The target was the MD-2-related lipid-recognition domain-containing protein of Trichomonas vaginalis.

Target sequence: MFSFLLFLTAAEGGEQFVKTQYKQCPGQTKQYFQIKKFEIYHPLDTRGMNLVIQLIAELNHKVQEPYLEVQLINSRIPFQRLLDPLCRPGILICPASFSQVVYGVQIPVPPTLPVGNYNIRLIFRERNDRLACYEAPINVKDLDIEKLHREEYDKWERQELEALHDESEDVE

Starting nanobody (VHH), numbered sequentially: EVQLVESGGGQVETGGSLRLSCQASGSTSRININAWFRQRPGKEREFVATIVKSDDFTTYGSSVKGRFTISRDNAKSTVYLQMNSLKPEDTAVYYCYALVGAPQSWGQGTQVTVSS

Structure prediction before any mutation:
């Protein structure tokens, strides 16, 4: 029962919510995609500095083949950059207009990234046109510290979880 | 990984109601967003409703807003779709969806048929 109780406590952790606020990027004029929910999580049951970005947006204009650019950026350069097409099942049926978008992505944050303040930037694009842009601040210092502590415990916890396995709970 | 199983589909008359259920199993603590999609005959799969785990924020497709309600019971790892005032155009296979971090997870679908 002792191991079982530890396993239960850890399994309930899920992902840690990263408190942040988003705003429209400076100078952005088009807002064809309006974010309704934007959440960033640090997964407790995976190792490293992978941030999980999840959003719900409303599309309020006709688009043909939009994609999302996700950046981890300081004021000068992007340290990570992902380009992801939005025209896929469960995201957007294209060409599209006036619909809801449910989207999720992971962005890796290298352990060697200098501590400091960064932004997650979301740029909705079509060809060379910026259809919407949002950014949210994130502090890497807290993620690095938590990563180091969590990695040691998560290694142990993952080994225990796999040994007990893939049934949800098995009390007794 | 996460498995999703829908239930509650069936045949109902115009104006009737049905309640769909979606039971999640596996790594369910990693599910942060649940949704329902549907595929009407001859059409592509389309958005119906979504609910966010963190604060129960919901959105709906325009054709179902006011008639359908998404909800969840976190203790049972179950998501519901209450469908009221059903119309023949609501006839579709309804799919449960979960956003598990970044990857999507889909149920196998449950048929809803609304007769006139």
């Amino acid at each position: 029962m002792f191991s079982f109780l530890l396993f239960l406590t850890a399994a309930e952790g899920g992902e840690q919510f990263v408190k942040t606020q988003y705003k429209q990027c400076p100078g952005q004029t088009k807002q064809y995609f309006q974010i309704k929910k934007f959440e960033i999580y640090h997964p407790l049951d995976t190792r490293g500095m992978n941030l999980v970005i999840q959003l719900i947006a409303e599309l309020n204009h006709k688009v043909q083949e939009p994609y999302l650019e996700v950046q981890l950026i300081n004021s000068r350069i992007p340290f990570q950059r992902l380009l992801d097409p939005l025209c896929r099942p469960g995201i957007l049926i294209c060409p599209a207009s006036f619909s809801q978008v449910v989207y999720g992505v992971q962005i890796p944050v290298p352990p060697t990234l200098p501590v400091g303040n960064y932004n997650i930037r979301l740029i909705f694009r079509e060809r060379n046109d910026r259809l919407a842009c949002y950014e949210a601040p994130i502090n890497v210092k807290d993620l690095d510290i938590e990563k180091l502590h969590r990695e040691e415990y998560d290694k142990w916890e993952r080994q225990e979880l796999e040994a007990l396995h893939d049934e949800s709970e098995d009390v007794e | 990984e996460v498995q999703l199983v829908e239930s509650g589909g069936g045949q109902v008359e115009t104006g009737g109601s049905l309640r769909l259920s979606c039971q999640a199993s596996g790594s369910t603590s990693r599910i942060n967003i649940n949704a329902w999609f549907r595929q009407r005959p001859g059409k592509e799969r389309e958005f119906v409703a979504t609910i966010v785990k963190s604060d129960d924020f919901t959105t709906y497709g325009s054709s179902v807003k006011g008639r359908f309600t998404i909800s969840r019971d976190n203790a049972k790892s179950t998501v519901y779709l209450q469908m009221n005032s059903l119309k023949p155009e609501d006839t579709a296979v309804y799919y449960c969806y979960a956003l598990v971090g970044a990857p999507q997870s889909w149920g196998q679908g449950t048929q809803v048929t609304v007769s006139s």

All structures and effects described here were predicted by computation, without experimental confirmation.

## Mutant 1: T50W, G101Y, A102L

For the T50W/G101Y/A102L mutant, predicted binding deteriorated sharply. In the starting binder, T50 of CDR2 grazed target I56 and V102. In CDR3, the G101 backbone hydrogen-bonded to target Q54, and A102 lay against target V105 and Q106. The mutant could not be placed reliably. Three larger side chains may have crowded these target strands, but none could be blamed individually.

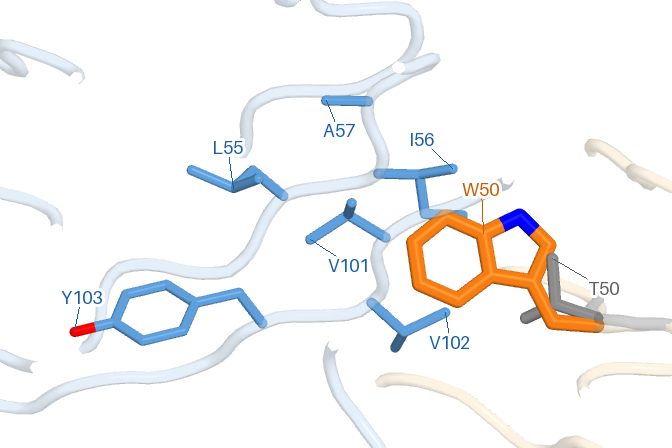
T50W overlaid on the parent pose near target I56 and V102, with the old side chain gray, the new one orange and target residues blue. These views use one predicted model apiece and draw its polar contacts as dashes; the description keeps to bonds found in a majority of the models.

## Mutant 2: S29A

Our calculations indicated that S29A was neutral toward complex formation. S29 in CDR1 only brushed target A11, and alanine made no lasting contact, so the hydroxyl appeared dispensable. The parent sequence was kept.

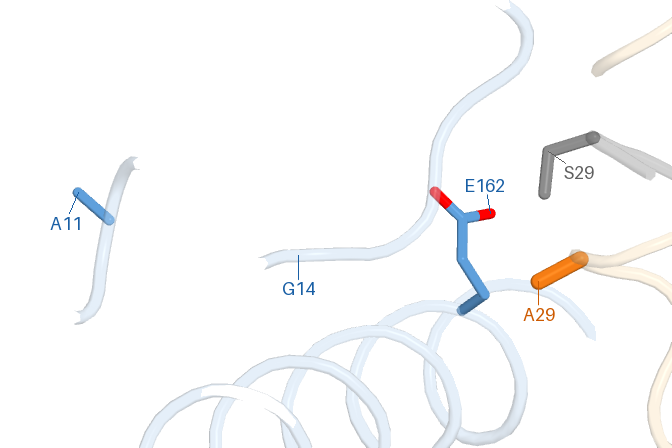
S29A with target A11, G14 and E162.

## Mutant 3: D55Y

With D55Y, recognition of the target was predicted to deteriorate greatly. D55 in CDR2 had formed a salt bridge with target K37, despite the like charge of target E39 nearby. Tyrosine removed the charge, added bulk and yielded no dependable pose. The ion pair probably outweighed any repulsion, although the ring may also have fitted poorly.

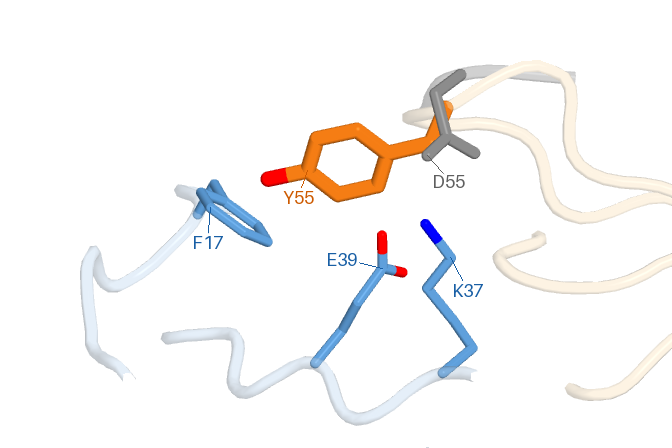
D55Y overlaid on the parent pose near target F17, K37 and E39.

## Mutant 4: N32G

N32G left the binder holding the target more tightly in the model, and it was carried forward. N32 in CDR1 had rested against target Y41 and hydrogen-bonded to target Q54, whereas glycine merely skimmed target F17 and Q54. These sparser contacts did not explain the gain; the loop may have settled more comfortably without asparagine.

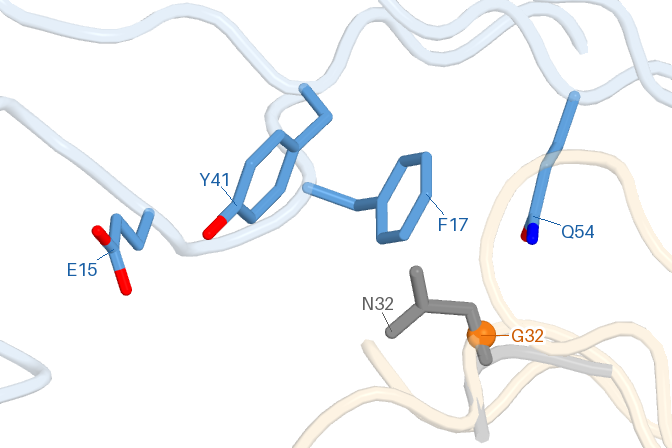
N32G with target F17, Y41 and Q54.

## Mutant 5: D56G, T59V, G101F

Relative to the parent sequence, D56G/T59V/G101F improved predicted binding, and all three substitutions were retained. F101 nestled against target F17, Y41 and V52, and the backbone hydrogen bond at this position moved from target Q54 to Q106. In CDR2, V59 packed against target I56 and Q100, which threonine had scarcely reached, while position 56 made no steady contact in either form.

Nearby, binder L99 shifted from target G104 to V102, and binder A102 from target Q106 to G104. Added nonpolar packing plausibly helped, but the contributions were not separated.

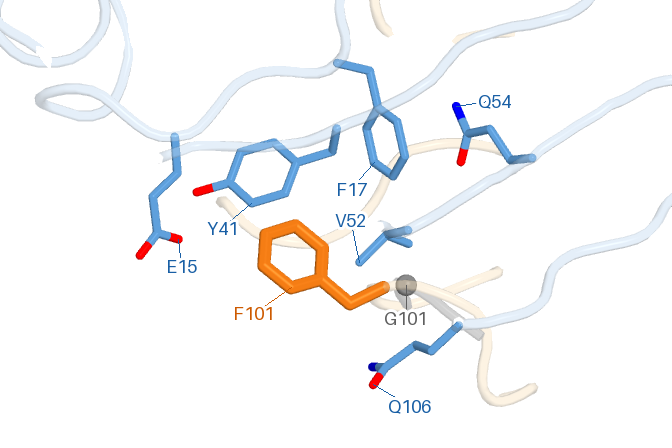
G101F with target F17, Y41, V52, Q54 and Q106.

## Mutant 6: P103V

In the P103V mutant, the modelled interaction was strengthened, making this the new parent sequence. P103 in CDR3 had lightly touched target Q106, and valine had no consistent partner. Contacts thus offered no explanation, though releasing proline's backbone constraint may have helped neighboring residues fit.

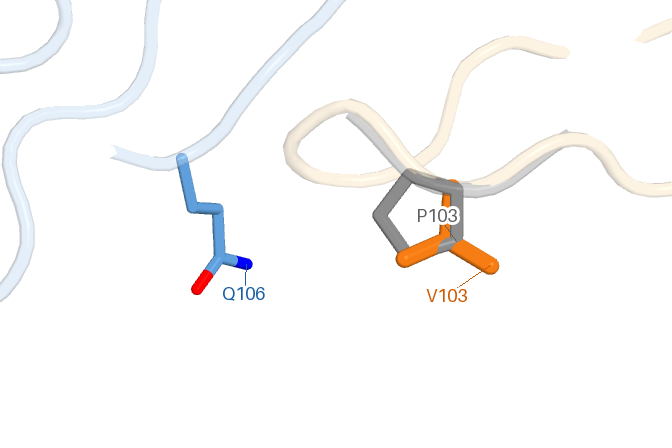
P103V with target Q106.

## Mutant 7: I33L, V52F, S54P

For the I33L/V52F/S54P mutant, computed binding fell steeply. I33 in CDR1 had contacted target Q54, I56 and V102, of which leucine kept only V102. In CDR2, F52 spread beyond target K37 to E39, Q54, L55 and I56, while P54 lay against target F17 and E39 without serine's hydrogen bond to E39. The ring's wider reach apparently either failed to offset these losses or was itself disruptive.

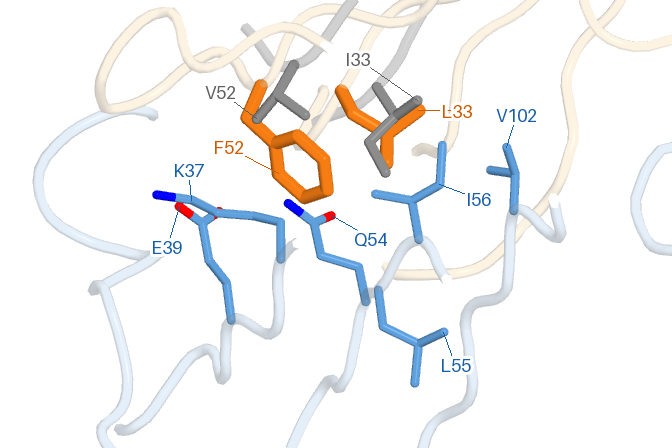
V52F and I33L with target K37, E39, Q54, I56 and V102.

## Mutant 8: S54N, Y97V, A102S

Our calculations indicated that S54N/Y97V/A102S strongly disfavored complex formation. N54 lost the hydrogen bond to target E39, and V97 in CDR3 lost tyrosine's packing against target V102. S102 kept alanine's contacts and added a hydrogen bond to target Q106. Binder F101 and Q104 switched hydrogen-bond partners, and V59 no longer packed against target Q100, suggesting a wider rearrangement attributable to no single substitution.

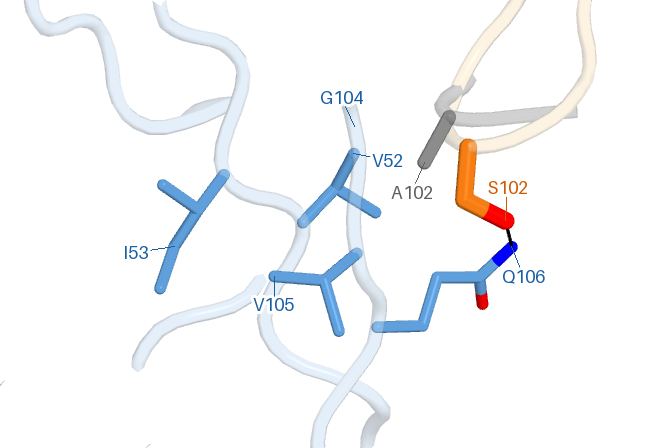
A102S with target G104, V105 and Q106.

## Mutant 9: V52G

With V52G, recognition of the target was expected to deteriorate. Binder V52 had leaned on target K37, which glycine hardly touched. Valine probably supplied useful packing against the lysine's aliphatic stem, and a new backbone hydrogen bond from binder F101 to target Q54 did not compensate.

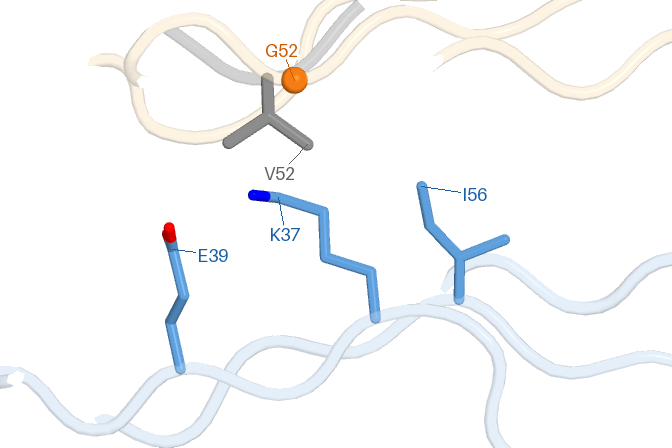
V52G with target K37, E39 and I56.

## Mutant 10: R30K

R30K left predicted binding about as tight as before and was not adopted. R30 in CDR1, originally paired with target E15, by now only grazed target F17. Lysine preserved the charge and made a backbone hydrogen bond to target Q16 without evident benefit.

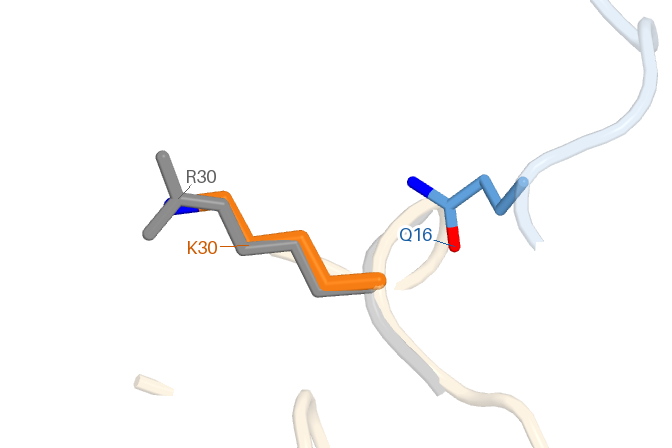
R30K with target Q16.

## Mutant 11: G32K, S54A, F101L

Relative to the parent sequence, G32K/S54A/F101L left computed binding essentially unchanged and was set aside. In the parent, the G32 backbone hydrogen-bonded to target Q54; lysine instead lay against target Y41 and formed a salt bridge with E15. L101 retained target Y41, V52 and Q106 but lost F17, and A54 gave up the hydrogen bond to target E39. Binder R30 gained a salt bridge with target D45, while I33 lost target V102. Gains and losses may have cancelled.

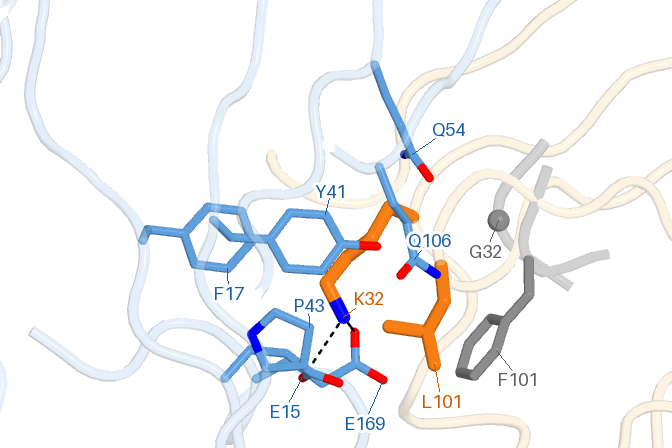
F101L and G32K with target E15, F17, Y41, Q54 and Q106.

## Mutant 12: F101I

In the F101I mutant, the modelled interaction was preserved, and the parent sequence stood. Isoleucine covered target F17, Y41 and V52 and kept the backbone hydrogen bond to target Q106, so an aromatic ring seemed unnecessary.

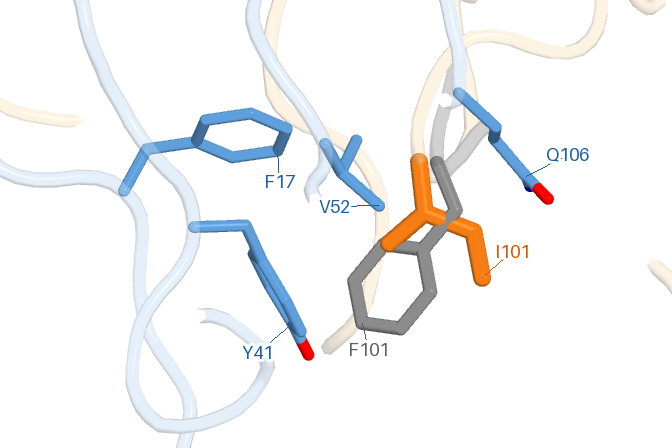
F101I with target F17, Y41, V52 and Q106.

## Mutant 13: F101Q

For the F101Q mutant, predicted binding persisted largely unchanged, and F101 was kept. Glutamine lost the packing with target F17 and V52, but both contacted and hydrogen-bonded to target Y41, and the backbone bond to target Q106 survived. A polar interaction apparently could replace some nonpolar contact.

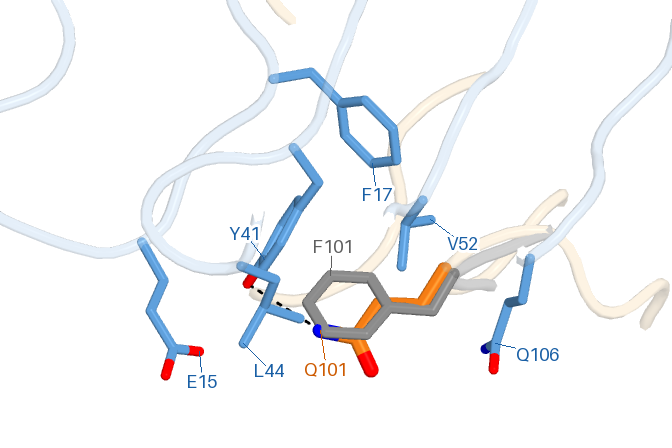
F101Q with target F17, Y41, V52 and Q106.

## Mutant 14: G32N, F101G, A102P

Our calculations indicated that G32N/F101G/A102P heavily disfavored complex formation. N32 met target F17 and hydrogen-bonded to target E39 and Q54. G101 vacated the patch of target F17, Y41 and V52, and its backbone bond returned to Q54. P102 touched target V105 and Q106 but not G104. The effects of the two reversions could not be separated from that of proline.

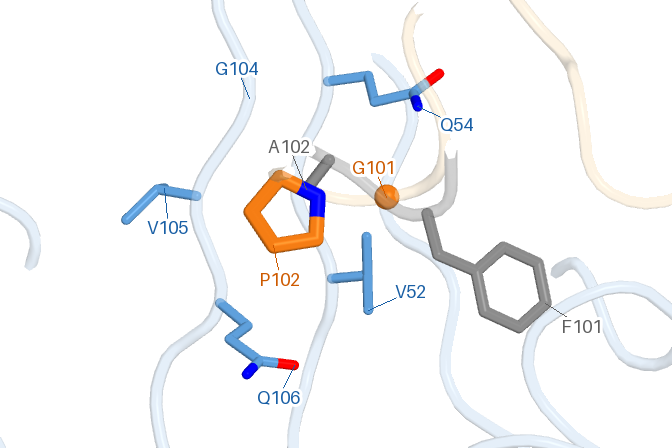
F101G and A102P near target V52, Q54, V105 and Q106, with the parent binder overlaid on the mutant pose.

## Mutant 15: A102P

With A102P alone, recognition was predicted to deteriorate severely. Proline kept alanine's packing against target G104 and V105 and added Q106, so lost contacts were not the explanation. Its rigid ring and missing amide hydrogen may have suited the neighboring target strand poorly. This substitution could also have accounted for much of the preceding mutant's decline.

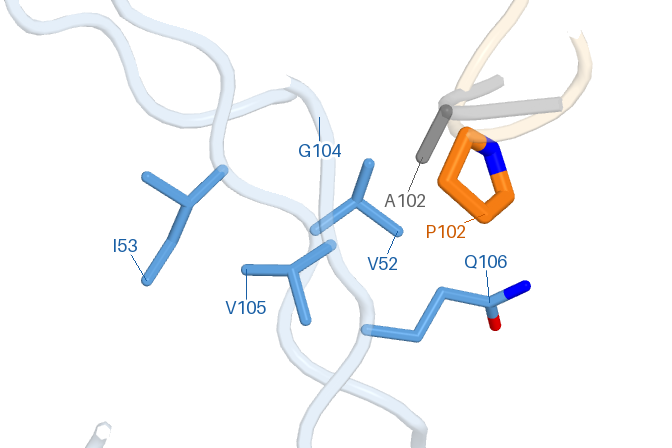
A102P with target G104, V105 and Q106.

## What the predictions favored

The best design carried N32G, D56G, T59V, G101F and P103V. It had a confidently modelled interface and was predicted to bind far better than the starting nanobody.

Final sequence: EVQLVESGGGQVETGGSLRLSCQASGSTSRIGINAWFRQRPGKEREFVATIVKSDGFTVYGSSVKGRFTISRDNAKSTVYLQMNSLKPEDTAVYYCYALVFAVQSWGQGTQVTVSS

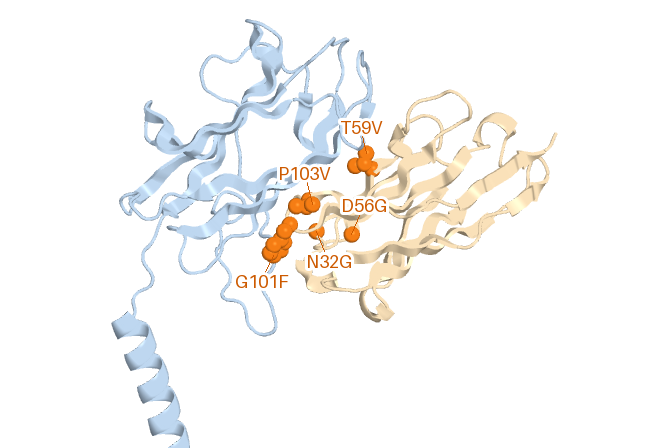
The final complex, with the target pale blue, the binder pale orange and side chains differing from the start as orange spheres.

The predictions favored nonpolar and aromatic cover of target I56 and V102, supplied by binder I33, F47, T50 and Y97. Framework F37 and W106, never varied, rested on target G90. In CDR2, they favored an acidic residue at 55 and valine at 52 against target K37, with S54 bonding to target E39, although alanine at 54 was tolerated in one combination. Glycine was preferred to asparagine at binder position 32, and valine to proline at 103.

Binder position 101 accepted aromatic, aliphatic or amide side chains that reached target Y41 while the backbone bonded to target Q106, and 102 was best left as alanine. The clearest substitutions to avoid were D55Y, V52G and A102P. Added bulk at binder positions 50 or 52 and loss of the Y97 ring were suspect, but were tested only in combinations.